Engineer: The target is the polymerase beta nucleotidyltransferase domain-containing protein from Candidatus Uhrbacteria.

Target sequence: MKRDVILDSIRRLIQSELPEAEESYLFGSWAKGSAVPTSDIDIAVAGQCLLDEKKISSLRRLLETIPTLRKIDLIDLGRVDAAFREEILKHAKPL

Starting nanobody, numbered sequentially along its chain: QVKLQESGGGLVQPGGSLRLSCASSVPISSLYAMGWYRQAPGKQRELVAGIFNVGITIYADSVKGRFTISRDDAKNTVFLQMNSLTTEDTAVYYCNAALVERGEVYYYWGQGTQVTVSS

Analyst: All structures and binding effects here are computed predictions, not measurements.

Engineer: What does the binder mutant Tyr59→Phe/Val100→Leu do?

Analyst: Tyr59 in CDR2 grazes target Glu87, and Val100 in CDR3 rests against target Arg79. Predicted binding is weaker, so the starting sequence remains the working design. Both replacements keep those contacts, leaving the loss unexplained.

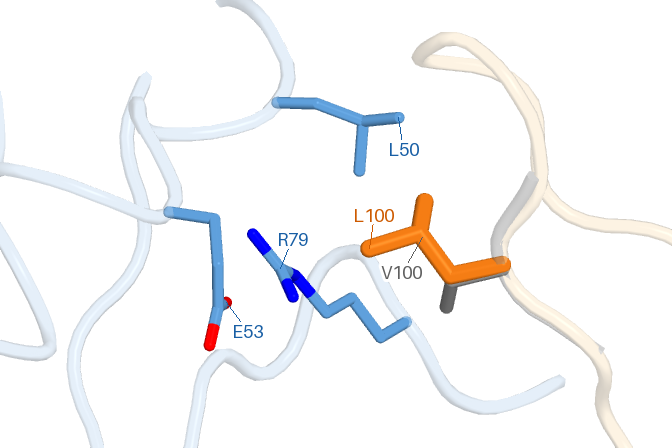
Val100→Leu, with the old side chain gray, the new one orange, and target Leu50, Glu53 and Arg79 blue. Dashes in these pictures mark polar contacts in a single prediction; the text goes by what most predictions agree on, which may be fewer bonds.

Engineer: What about Gly103→Ala/Tyr107→Ser in CDR3?

Analyst: Gly103 brushes target Leu50, while Tyr107 lies against target Val80 and Asp81 and hydrogen-bonds to their backbone. The pair is predicted to destabilize the complex. Ala103 still brushes Leu50, but Ser107 makes no steady contact, probably because it is too short.

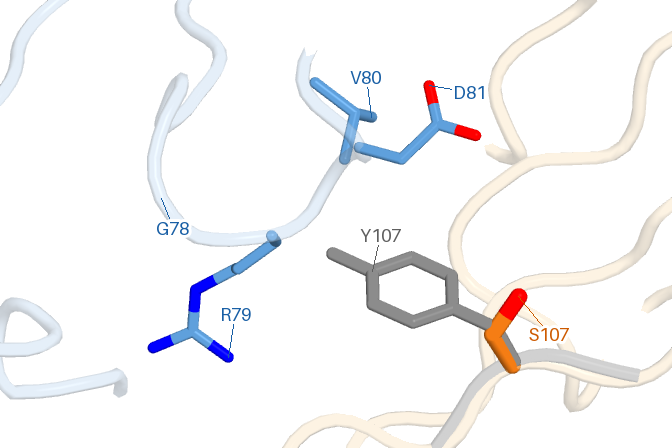
Tyr107→Ser beside target Val80 and Asp81.

Engineer: And Ile58→Val alone?

Analyst: Ile58 in CDR2 sits against a target helix at Phe84, Glu87 and Ile88. Predicted binding is stronger, and this becomes the working design. Valine keeps those partners, though binder Ala33 loses its packing with Phe84. A slightly smaller hydrophobic group may fit more comfortably.

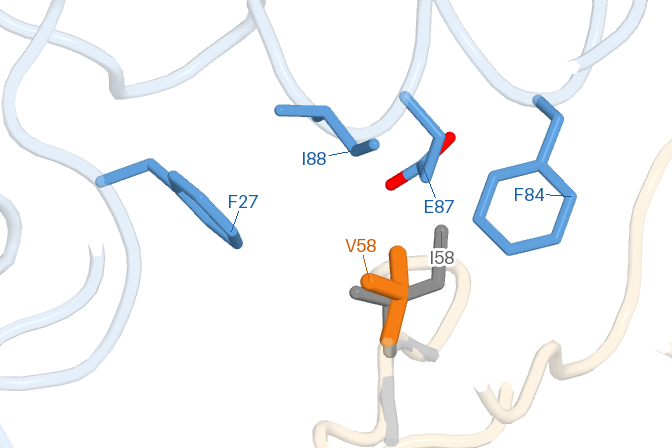
Ile58→Val near target Phe84, Glu87 and Ile88.

Engineer: How does Ala33→Ser/Ile51→Met compare?

Analyst: Ala33 in CDR1 lightly touches target Val80 and Phe84, and Ile51 in CDR2 grazes Phe84. Predicted binding is much weaker. Those faint contacts persist, with Ser33 also brushing target Arg79, so they don't explain the drop.

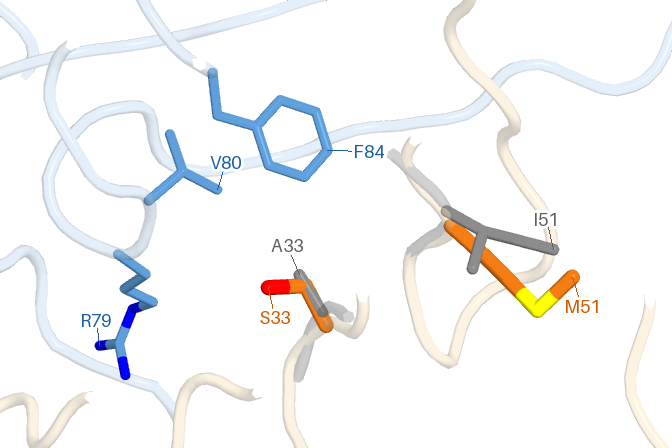
Ala33→Ser/Ile51→Met with target Arg79, Val80 and Phe84.

Engineer: What happens with Tyr32→Met/Phe52→Val?

Analyst: Tyr32 in CDR1 hydrogen-bonds to the target's Asp76 backbone and contacts its Arg79 and Val80. Phe52 in CDR2 covers target Ile75, Val80, Phe84 and Ile88. This mutant is predicted to destabilize the complex greatly. No reliable binding arrangement emerges, perhaps because one or both rings help seat the binder.

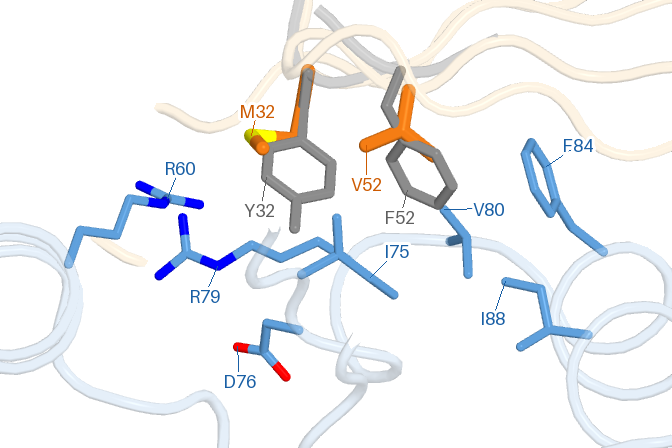
Tyr32→Met/Phe52→Val overlaid on the earlier pose, with target Ile75, Asp76, Val80 and Phe84.

Engineer: And Gly103→Leu/Tyr107→Arg?

Analyst: Gly103 skims target Leu50, and Tyr107 holds target Val80 and Asp81. Predicted binding is far weaker. The mutant cannot be placed confidently, so losing tyrosine's contacts is only a possible cause.

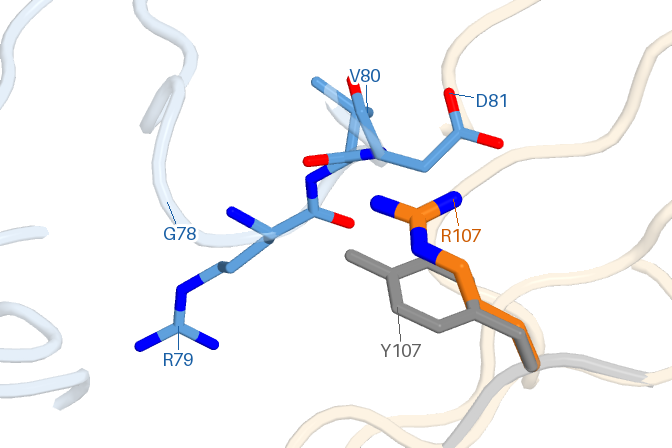
Tyr107→Arg overlaid on the earlier pose, beside target Val80 and Asp81.

Engineer: What does Val100→Ser/Gly103→Glu do?

Analyst: Val100 leans on target Arg79, while Gly103 just reaches target Leu50. The changes are predicted to stabilize the complex, and both enter the working design. Ser100 hydrogen-bonds to Arg79, as do the backbones of binder Glu101 and Arg102, while Glu103 only brushes Leu50. The new bonds plausibly help, though neither change is tested alone.

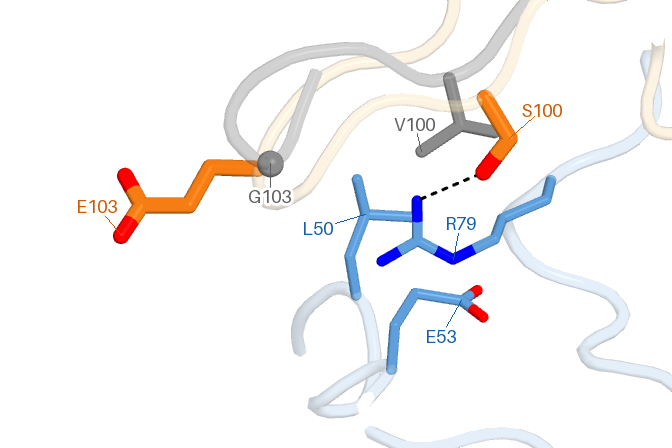
Val100→Ser/Gly103→Glu with target Leu50, Glu53 and Arg79.

Engineer: How about Tyr59→Leu/Ser100→Arg?

Analyst: Tyr59 grazes target Glu87, and Ser100 bonds to target Arg79. Predicted binding is much weaker. Leu59 stays marginal, while Arg100 presses against target Leu50 and Arg79, where like charges may repel. The binder's backbone bonds to Arg79 disappear, as does one from its Val54 to target Lys71.

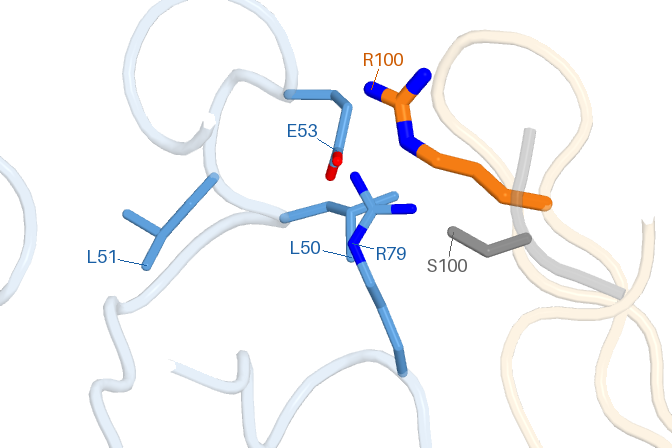
Ser100→Arg near target Leu50, Glu53 and Arg79.

Engineer: And Ile51→Val/Val58→Ser?

Analyst: Ile51 skims target Phe84, and Val58 meets target Phe84, Glu87 and Ile88. Together the changes are predicted to destabilize the complex severely. Val51 still skims Phe84, but Ser58 hardly reaches the helix. Lost hydrophobic packing probably outweighs a new hydrogen bond from binder Ser100 to target Glu53.

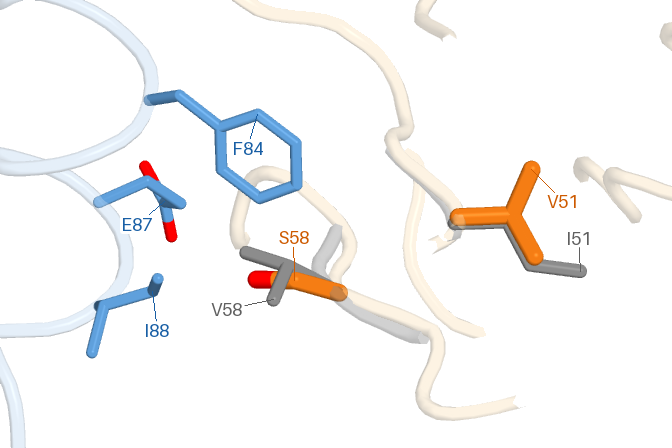
Ile51→Val/Val58→Ser with target Phe84, Glu87 and Ile88.

Engineer: What about Ile56→Asn by itself?

Analyst: Ile56 in CDR2 contacts target Phe27 and Asp73. Predicted binding is weaker. Asn56 keeps Asp73 but loses Phe27, although binder Ser100 gains a bond to target Glu53. The aromatic ring seems to prefer a nonpolar neighbor.

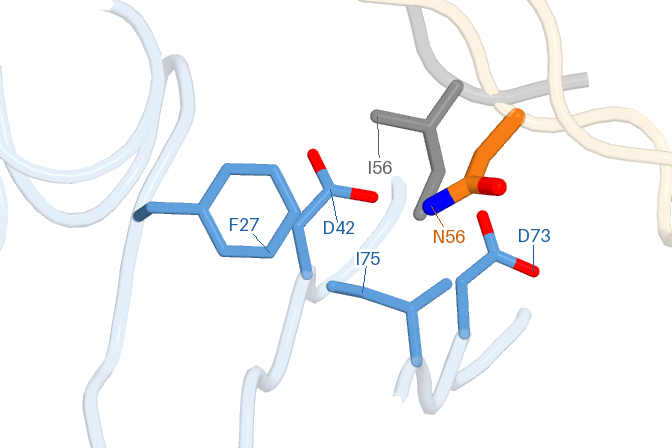
Ile56→Asn beside target Phe27 and Asp73.

Engineer: And Ile56→Leu/Tyr59→Asp?

Analyst: Ile56 rests on target Phe27 and Asp73, while Tyr59 grazes target Glu87. Predicted binding is stronger, so the working design takes both. Leu56 additionally reaches target Asp42 and Ile75; Asp59 only brushes target Lys32 and Glu87. Binder Asp61 gains a salt bridge to Lys32 and a backbone hydrogen bond to Glu87, which now meets binder Ala60 instead of Val58. Binder Lys64 no longer lies near the like-charged Lys32. Better packing, better charge pairing or both could contribute.

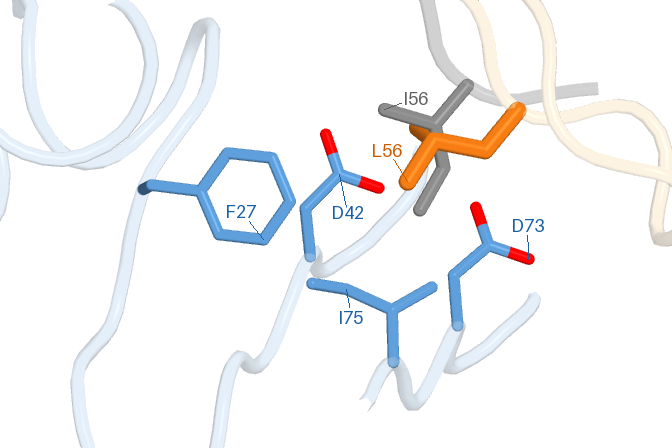
Ile56→Leu among target Phe27, Asp42, Asp73 and Ile75.

Engineer: What follows from Tyr32→Thr/Leu56→Glu?

Analyst: Tyr32 engages target Asp76 and Arg79, and Leu56 spans target Phe27, Asp42, Asp73 and Ile75. Predicted binding is far weaker. Thr32 merely grazes Arg79. Glu56 still contacts Phe27 and Asp42, but target Asp40, Asp42 and Asp73 probably repel it. Binder Asp61 also loses its bonds to target Lys32 and Glu87.

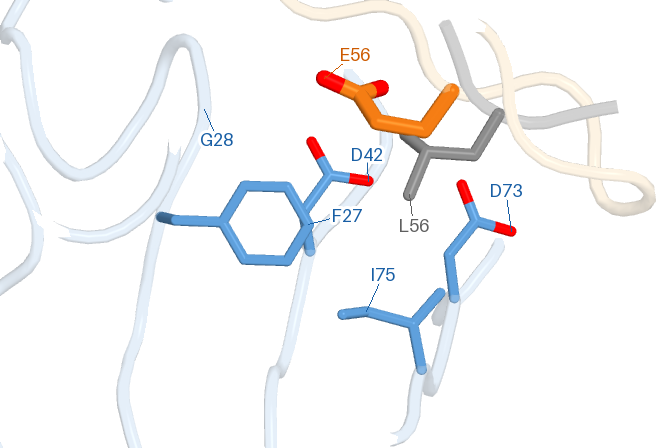
Leu56→Glu near target Phe27, Asp42 and Asp73.

Engineer: How does Phe52→Leu/Ser100→Lys fare?

Analyst: In the working design, Phe52 covers target Ile75, Val80 and Phe84, and Ser100 bonds to target Glu53 and Arg79. The pair is predicted to destabilize the complex greatly. Leu52 loses Val80, while Lys100 trades its hydrogen bonds for contact with target Leu50 and positive Arg79. Reduced packing and repulsion may both matter.

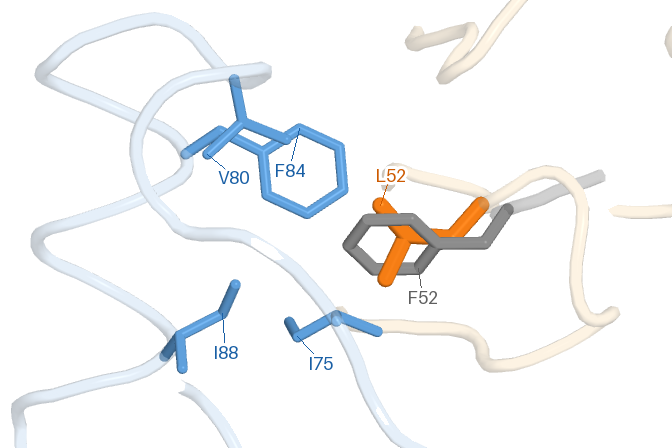
Phe52→Leu with target Ile75, Val80 and Phe84.

Engineer: And Gly50→Leu/Val105→Leu?

Analyst: Binder Gly50 in CDR2 skims target Phe84, and Val105 in CDR3 lies against target Leu50 and Arg79. Predicted binding is much weaker. There is no dependable pose, so crowding by the larger side chains is only a guess.

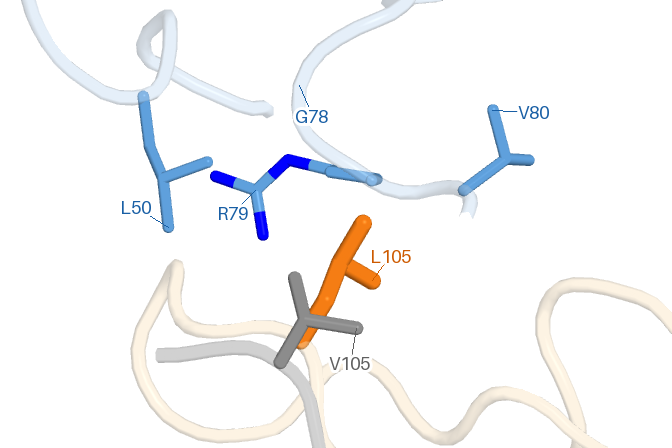
Val105→Leu overlaid on the earlier pose, near target Leu50 and Arg79.

Engineer: What about Tyr32→Lys/Val54→Gln?

Analyst: Tyr32 bonds to target Asp76 and rests on target Arg79; the backbone of Val54 in CDR2 bonds to target Lys71. These changes are predicted to destabilize the complex. Lys32 instead forms a salt bridge with target Glu53, and Gln54 bonds to the target's Leu74 backbone. That apparently cannot offset the losses, which include binder Ser100's bond to Glu53 and Arg102's to Arg79.

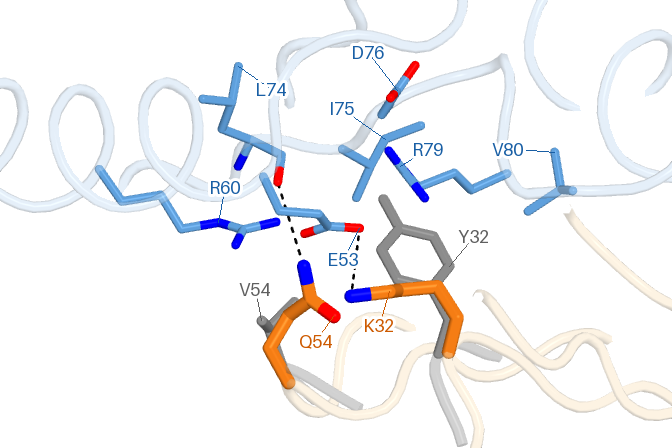
Tyr32→Lys/Val54→Gln with target Glu53, Leu74, Asp76 and Arg79.

Engineer: What does Val58→Trp/Tyr107→Val do?

Analyst: Val58 contacts target Phe84 and Ile88, and Tyr107 holds target Val80 and Asp81. Predicted binding is far weaker. Trp58 adds target Phe27 and Glu87, but Val107 only touches Asp81, without hydrogen bonds. Both the added bulk and the missing tyrosine could be costly.

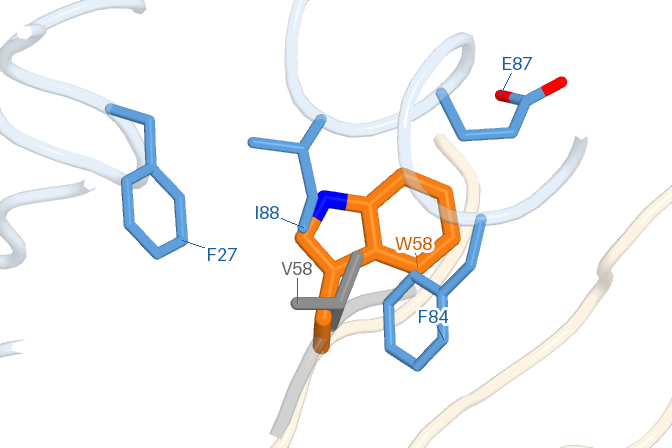
Val58→Trp beside target Phe27, Phe84, Glu87 and Ile88.

Engineer: And Tyr32→Leu/Tyr107→Ile?

Analyst: Both tyrosines bond to the target's backbone, Tyr32 at Asp76 and Tyr107 at Val80 and Asp81. The mutant is predicted to destabilize the complex severely. Its placement is uncertain, possibly because neither new side chain can form hydrogen bonds.

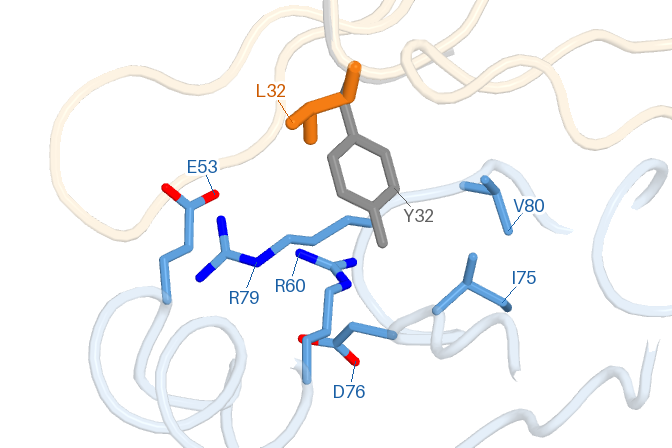
Tyr32→Leu overlaid on the earlier pose, with target Asp76 and Arg79.

Engineer: How about Phe52→Trp/Asn96→Lys?

Analyst: Phe52 covers target Ile75, Val80 and Phe84, while Asn96 in CDR3 grazes target Asp81. Predicted binding is much weaker, even though Trp52 adds target Ile88 and Lys96 forms a salt bridge with Asp81. The larger residues may displace neighbors: binder Tyr37 shifts its packing from target Asp81 and Ala83 to Phe84, and binder Val58 loses Ile88.

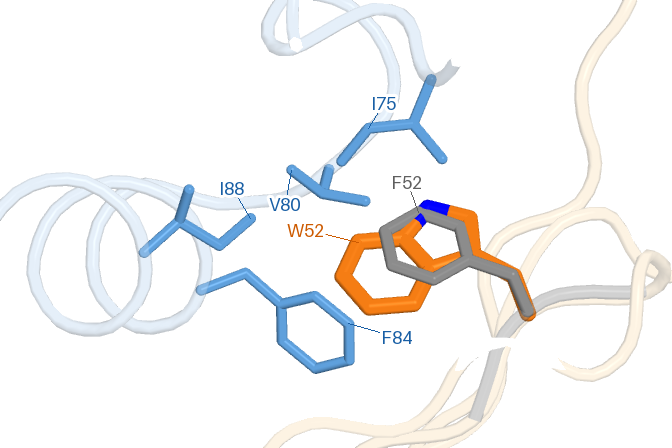
Phe52→Trp among target Ile75, Val80, Phe84 and Ile88.

Engineer: And Val58→Trp/Glu104→Val?

Analyst: Val58 meets target Phe84 and Ile88, and Glu104 in CDR3 brushes target Leu50 and Arg79. Predicted binding is weaker. Val104 stays peripheral, while Trp58 also reaches target Phe27, Gly28, Lys32 and Glu87. Binder Leu56 loses target Ile75, suggesting that tryptophan disturbs the neighboring fit.

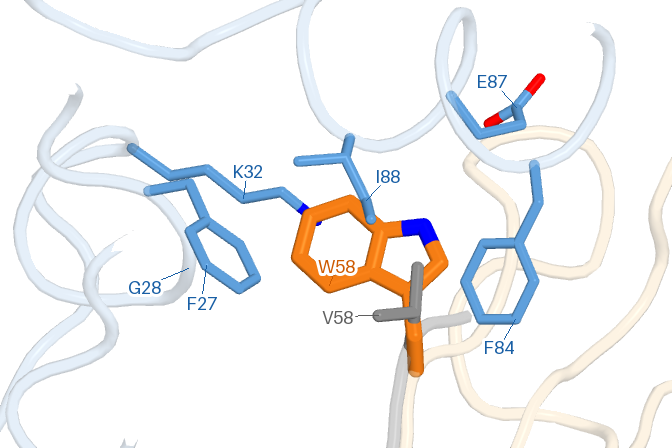
Val58→Trp with target Phe27, Lys32, Phe84 and Ile88.

Engineer: Which design is best overall?

Analyst: The working design carrying Ile56→Leu/Ile58→Val/Tyr59→Asp/Val100→Ser/Gly103→Glu. Its predicted binding is much stronger than the starting nanobody's, and its interface is modelled with confidence.

Final sequence: QVKLQESGGGLVQPGGSLRLSCASSVPISSLYAMGWYRQAPGKQRELVAGIFNVGLTVDADSVKGRFTISRDDAKNTVFLQMNSLTTEDTAVYYCNAALSEREEVYYYWGQGTQVTVSS

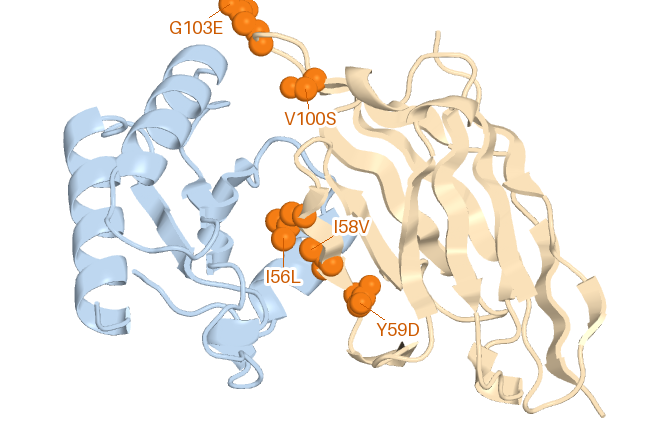
The final complex, with the target pale blue, the binder pale orange and the changed side chains as orange spheres.

Engineer: What does this target want from a binder?

Analyst: The predictions favor well-fitted hydrophobic residues in the binder's CDR2: phenylalanine at 52 over target Ile75, Val80 and Phe84, leucine at 56 against target Phe27, and compact valine at 58 on target Phe84 and Ile88. They also favor tyrosines at 32 and 107 to bond with the target's backbone, a small polar serine at 100 beside target Glu53 and Arg79, and binder Asp61 paired with target Lys32.

They disfavor removing those aromatic rings, positive charge at 100, polar or acidic groups at 56, serine at 58, and tryptophan at 52 or 58, even when it adds contacts. Only Ile58→Val and Ile56→Asn appear alone, so the other preferences are inferred from paired changes and modelled contacts.